The target is the calponin-homology (CH) domain of human beta-parvin.

Target sequence: SVVKKSLITFVNKHLNKLNLEVTELETQFADGVYLVLLMGLLEDYFVPLHHFYLTPESFDQKVHNVSFAFELMLDGGLKKPKARPEDVVNLDLKSTLRVLYNLFTKYK

Starting binder sequence: QPIEDVPEMSEAELRELDRRFYAAAAKLDRDAEAYIKRQDPGASEKRRRELYKEFSRWVFKTTPEGREIRQLFIEALNQRNVRLAREAQ

Here is the predicted structure of the unmutated complex.
Amino acid sequence: SVVKKSLITFVNKHLNKLNLEVTELETQFADGVYLVLLMGLLEDYFVPLHHFYLTPESFDQKVHNVSFAFELMLDGGLKKPKARPEDVVNLDLKSTLRVLYNLFTKYK
Amino acid sequence: QPIEDVPEMSEAELRELDRRFYAAAAKLDRDAEAYIKRQDPGASEKRRRELYKEFSRWVFKTTPEGREIRQLFIEALNQRNVRLAREAQ
Repeated sequence: SVVKKSLITFVNKHLNKLNLEVTELETQFADGVYLVLLMGLLEDYFVPLHHFYLTPESFDQKVHNVSFAFELMLDGGLKKPKARPEDVVNLDLKSTLRVLYNLFTKYK
Repeated sequence: QPIEDVPEMSEAELRELDRRFYAAAAKLDRDAEAYIKRQDPGASEKRRRELYKEFSRWVFKTTPEGREIRQLFIEALNQRNVRLAREAQ
């Protein structure tokens, strides 16, 4: 859809700075890593590695990553996301798009 | 860089990349903490986060160490993505 294409363009505008490319919103944010990295890129600082799992190995580690990304969003001035971190990890597209759209509207 | 164009590292190469990257990141953390303590020893958590961001921006904008961390980070991310693509097969 137009919204999904716009979100892909938006996230890649920033993630491409790390040589990363997103082609599918449905799956590529589920482990929370790209959300954390995106927040560091949007706020222009290096997110300390000890606060999240760069290579998460479990559901709980992925949930931690998404939860930490939500904390970074609050620190950056967004309201608390209405999505649960577990829903993003479980590939709930609606929840993932809601999070990304909130970022898009703030930082576009 | 498309994932199929990223050369796959050996296990020894991956261990050395991780060692260098995490060592450099740990040094950044220590230097940032020293900076924060010099600037505001009693800083609130919010103030500490702001000081960390300020220090981080300076490191990555102006220093060779920041450029090295960025390069190592990109390499580590590429290798993470190669491994994830293989595991999905």

All structures and outcomes here are computed rather than measured, with each effect judged by comparing predicted interfaces.

## Position 53

What does phenylalanine in place of Lys53, in the binder's second helix, do?

It is predicted to diminish binding sharply, so the starting design remains the parent sequence. Lysine lies against target Tyr45 and forms a salt bridge with Asp75. The ring keeps the Tyr45 contact and reaches target Pro48 and Leu72, but cannot pair with a charge. Binder Tyr52 also loses its packing against Tyr45 and its hydrogen bond to the target's Phe46 backbone. These losses probably outweigh the added nonpolar contact.

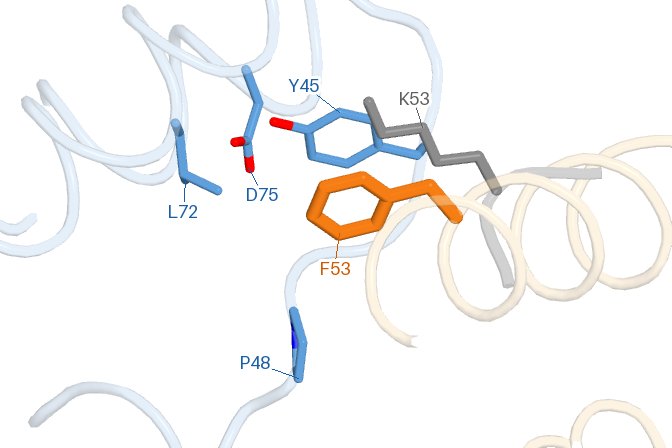
Phenylalanine (orange) in place of Lys53 (gray), with target Tyr45, Pro48, Leu72 and Asp75 (blue). Only one of the repeated predictions is pictured each time, with dashes for its possible hydrogen bonds; the description keeps to bonds found in a majority of the models.

## Position 69

How does methionine in place of Ile69, in the binder's third helix, fare?

This variant scores above the parent sequence and takes over that role. Both side chains rest against target Phe46, so the contacts alone do not explain the gain. Flexible, unbranched methionine may fit the ring more comfortably.

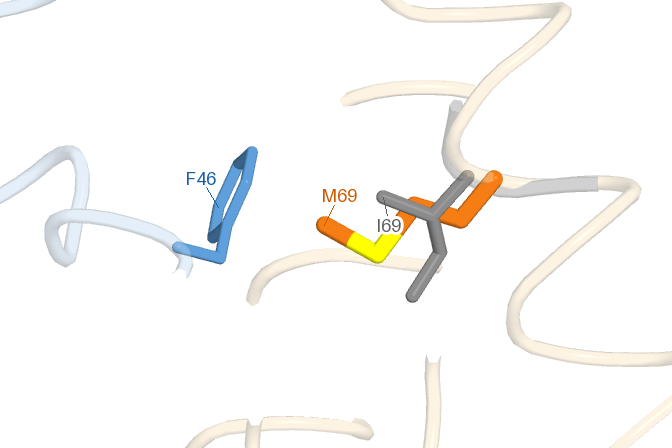
Methionine in place of Ile69, beside target Phe46.

## Position 60

What follows from leucine in place of Phe60, in the binder's second helix?

Predicted binding is about the same, and Phe60 stays. Leucine still meets target Phe46, suggesting that this contact does not need an aromatic partner. Elsewhere, binder Arg57 gains a salt bridge with target Asp44, while binder Tyr52 stops packing against Phe46.

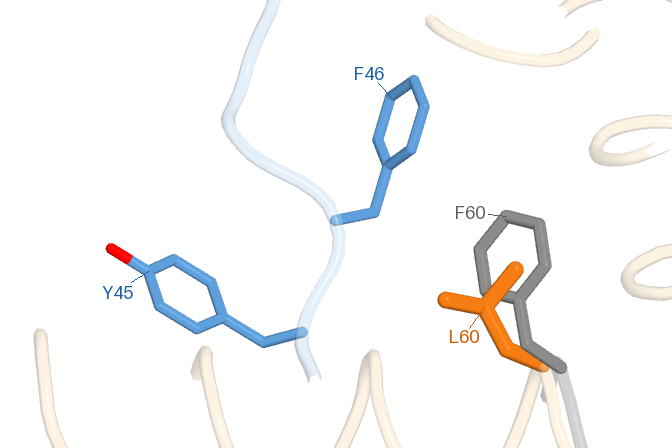
Leucine in place of Phe60, with target Tyr45 and Phe46.

## Position 73

What is the effect of leucine in place of Phe73, in the binder's third helix?

The variant scores about level with the parent sequence and is set aside. Phenylalanine spans target Leu18, Leu37, Phe46 and Leu54, whereas the smaller leucine reaches only Leu18 and Leu37. Contacts along the first helix shift too: target His50 loses its hydrogen bond with binder Asp29 but gains one with the backbone of binder Ala26. Such adjustments may offset the shorter reach.

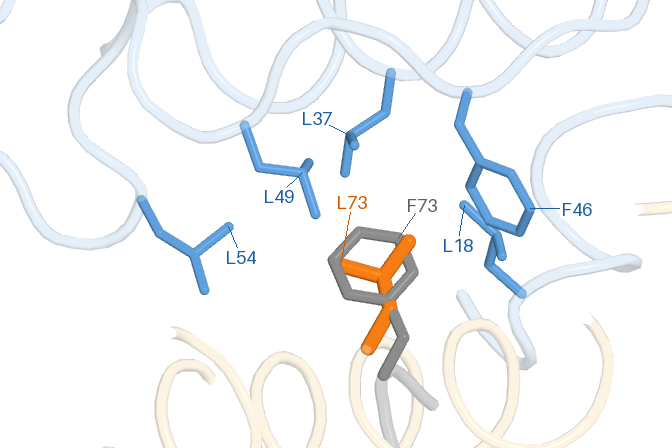
Leucine in place of Phe73, among target Leu18, Leu37, Phe46, Leu49 and Leu54.

## Position 21

How does the binder respond to leucine in place of Phe21, in its first helix?

It is expected to be a stronger binder, and the replacement joins Met69 in the parent sequence. Phenylalanine touches target Phe46 and Leu49, while leucine keeps only Leu49. Binder Phe73 now reaches Leu49 as well, although binder Tyr52 loses packing against Phe46. One reading is that a smaller side chain lets its neighbours settle better around Leu49.

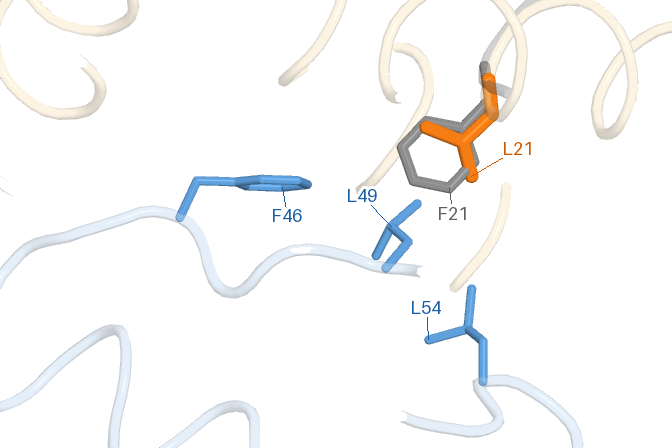
Leucine in place of Phe21, with target Phe46, Leu49 and Leu54.

## Position 61

What happens with arginine in place of Lys61, in the binder's second helix?

Predicted binding hardly moves, so the parent sequence is unchanged. Either positive side chain forms a salt bridge with target Asp44, which probably makes them interchangeable here.

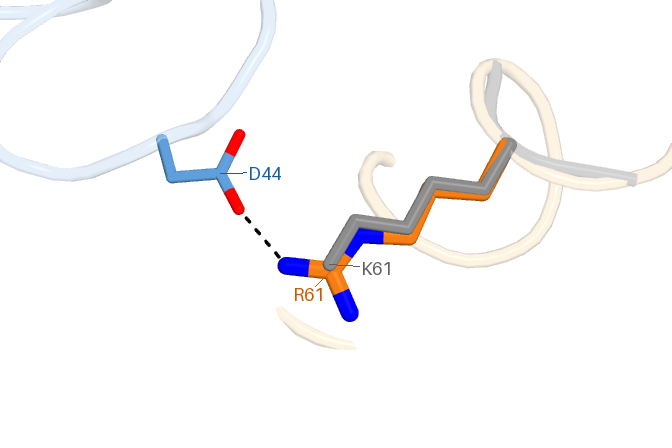
Arginine in place of Lys61, beside target Asp44.

## Positions 69 and 87

What comes of combining leucine in place of Met69 with alanine in place of Glu87, both in the binder's third helix?

The pair scores about the same as the parent sequence, and neither is kept. Leucine takes over methionine's contact with target Phe46, while position 87 has no lasting contact with the target in either form. Binder Asn81 loses its hydrogen bond to target Tyr34 at no evident cost.

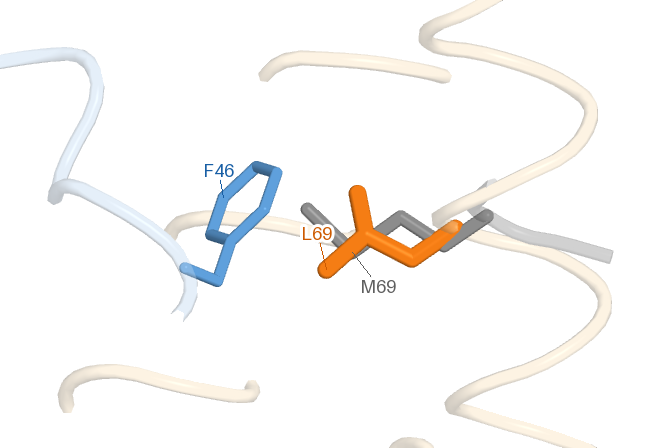
Leucine in place of Met69, beside target Phe46.

## Position 69 alone

How does leucine in place of binder Met69 fare by itself?

It too leaves predicted binding essentially unchanged, and Met69 stays. Leucine again lies against target Phe46. Like methionine, it lacks isoleucine's branch next to the backbone, which may be why both suit this spot. Comparison with the previous variant suggests that Glu87 matters little.

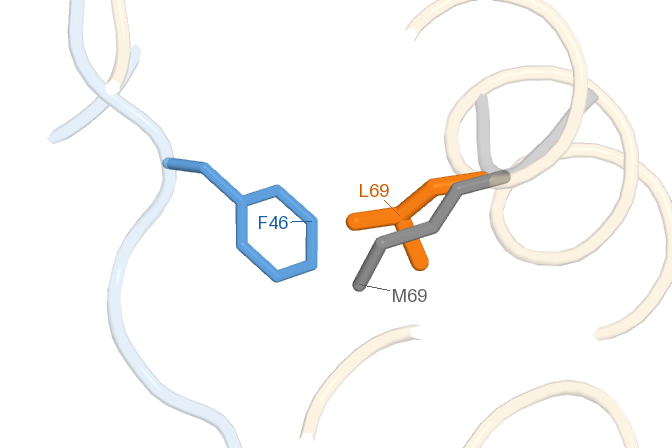
Leucine in place of Met69 as a lone replacement, with target Phe46.

## Position 25

What does tyrosine in place of Ala25, in the binder's first helix, bring?

The variant scores far below the parent sequence and is dropped. Alanine sits against target Leu49, and tyrosine extends to Phe46 and Pro48 as well. However, binder Leu28 loses contact with Phe46, and binder Tyr52 gives up both its packing against target Tyr45 and its hydrogen bond to the Phe46 backbone. The large ring appears to crowd out its neighbours.

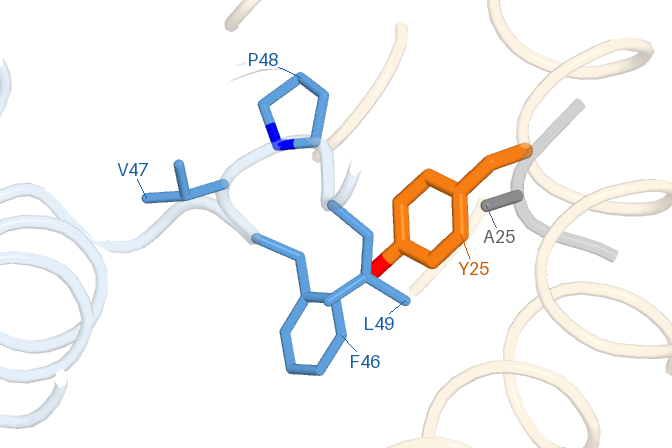
Tyrosine in place of Ala25, with target Phe46, Val47, Pro48 and Leu49.

## Position 60 with Leu21

With Leu21 now in the binder, what does leucine in place of Phe60 do?

Once more the variant scores on a par with the parent sequence, which retains Phe60. Either residue touches target Phe46, supporting the idea that a ring is optional here.

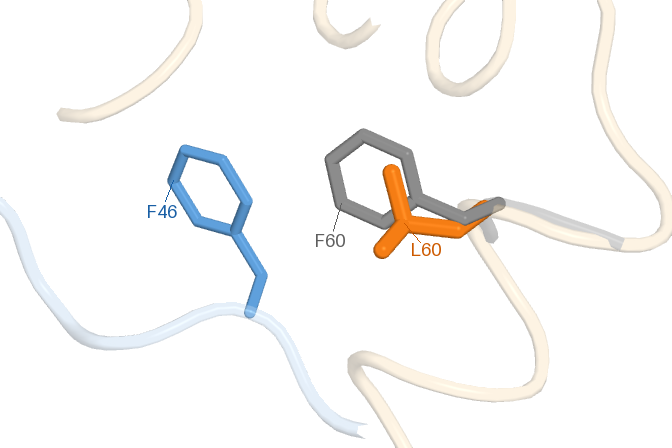
Leucine in place of Phe60, beside target Phe46.

## Positions 61 and 81

How does the binder fare with arginine in place of Lys61 and, in its third helix, alanine in place of Asn81?

Together they are predicted to boost binding, and both enter the parent sequence. Arginine preserves the salt bridge with target Asp44. Alanine gives up the hydrogen bond to target Tyr34 and only grazes that residue and Leu20. Nearby, binder Asn78 gains packing against target Asn19 and hydrogen bonds to the backbone of Leu18 and Asn19.

Since Arg61 alone makes little difference, Ala81 is the likelier cause, though it may need Arg61 alongside it. A shorter side chain perhaps lets the helix seat better.

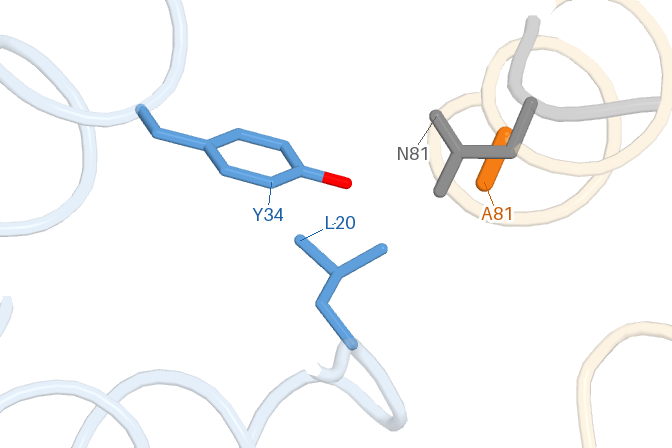
Alanine in place of Asn81, with target Leu20 and Tyr34.

## Position 1

What results from asparagine in place of Gln1, in the binder's opening loop?

There is no appreciable change in predicted binding, and Gln1 stays. The backbone of Gln1 donates or accepts a hydrogen bond at target Asn19, whereas asparagine merely brushes target Glu21. Binder Pro2 picks up a backbone hydrogen bond to Asn19, which may compensate.

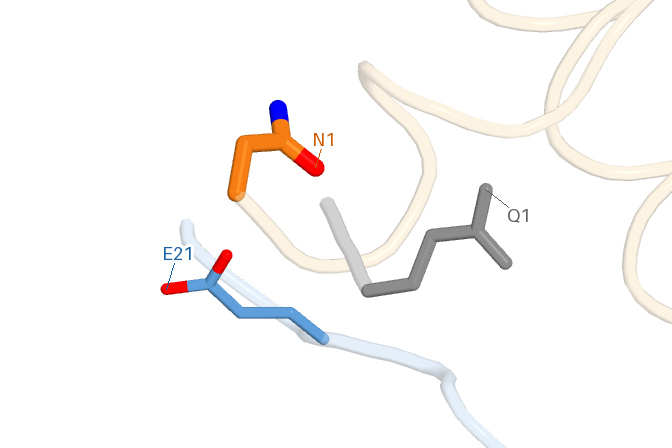
Asparagine in place of Gln1 near target Glu21, with the old binder laid onto the new pose.

## Positions 29 and 78

What happens with glutamate in place of Asp29, in the binder's first helix, and glutamine in place of Asn78, in its third?

The variant scores close to the parent sequence, and neither replacement is carried forward. Glutamate keeps the hydrogen bond to target His50 and adds packing against it. Glutamine loses asparagine's contacts with target Leu18 and Asn19. A gain could be cancelling a loss, or both changes could be unimportant.

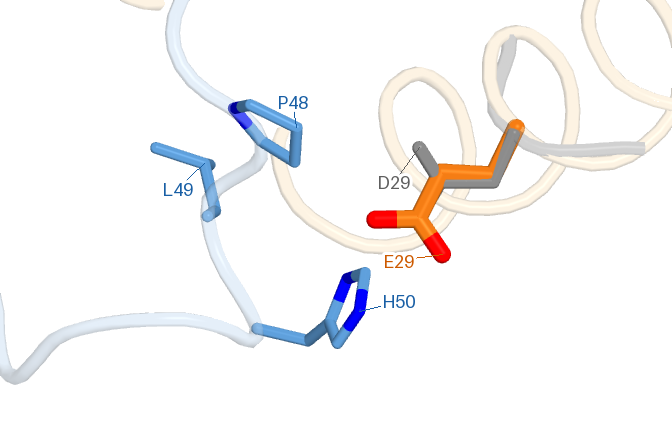
Glutamate in place of Asp29, with target Pro48, Leu49 and His50.

## Position 78

What is the effect of alanine in place of binder Asn78?

Binding is expected to be much the same, and Asn78 remains. The hydrogen bonds to target Leu18 and Asn19 vanish, while binder Phe73 gains contact with Leu18 and binder Ile74 with Asn19. Those bonds therefore seem dispensable, and are unlikely to explain the earlier gain with Ala81 and Arg61 by themselves.

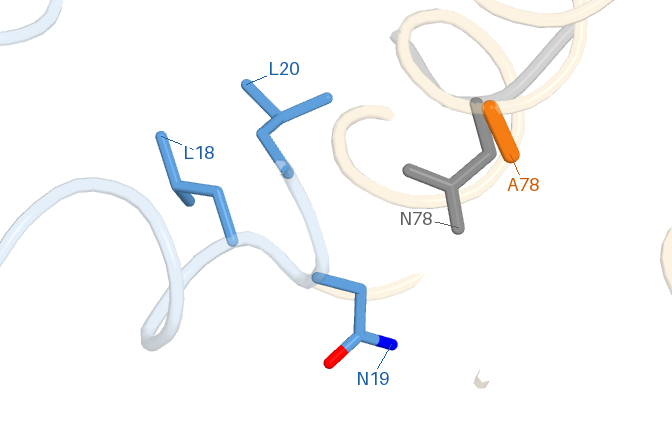
Alanine in place of Asn78, with target Leu18, Asn19 and Leu20.

## What the predictions favor

The best design carries Leu21, Arg61, Met69 and Ala81. It scores far above the start, and its interface is predicted with confidence.

Final binder sequence: QPIEDVPEMSEAELRELDRRLYAAAAKLDRDAEAYIKRQDPGASEKRRRELYKEFSRWVFRTTPEGREMRQLFIEALNQRAVRLAREAQ

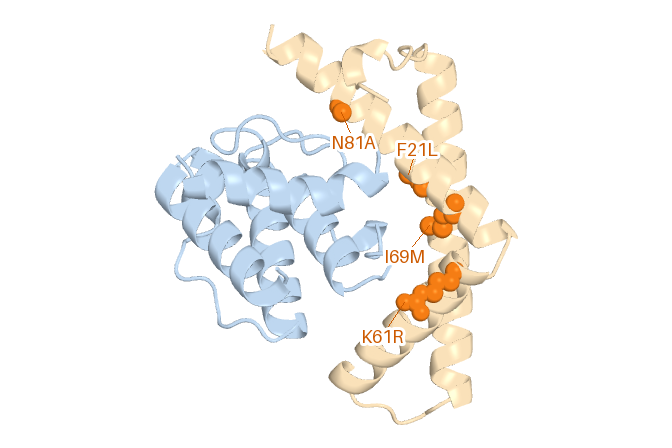
The final complex, with the target pale blue, the binder pale orange and side chains that differ from the start as orange spheres.

The predictions favor nonpolar side chains around target Phe46 and Leu49, supplied by binder Leu21, Tyr22, Ala25, Leu28, Phe60, Met69 and Phe73. Leucine is preferred to phenylalanine at 21, and methionine to isoleucine at 69, while leucine is tolerated at 60, 69 and 73. Binder Ile74 and Leu77 extend this surface over target Leu18.

Around that core, the favored design pairs binder Arg49 and Lys53 with target Asp75, a positive residue at 61 with target Asp44, and binder Arg80 with target Asp31. Binder Tyr52 and Ser56 hydrogen-bond to the target's Phe46 backbone. Alanine suits position 81, at least alongside Arg61, and position 78 needs no polar side chain.

The changes to avoid are a bulky ring at 25 and an aromatic residue in place of the charge at 53. Both add contacts of their own, yet both disturb Tyr52 and are predicted to weaken binding greatly.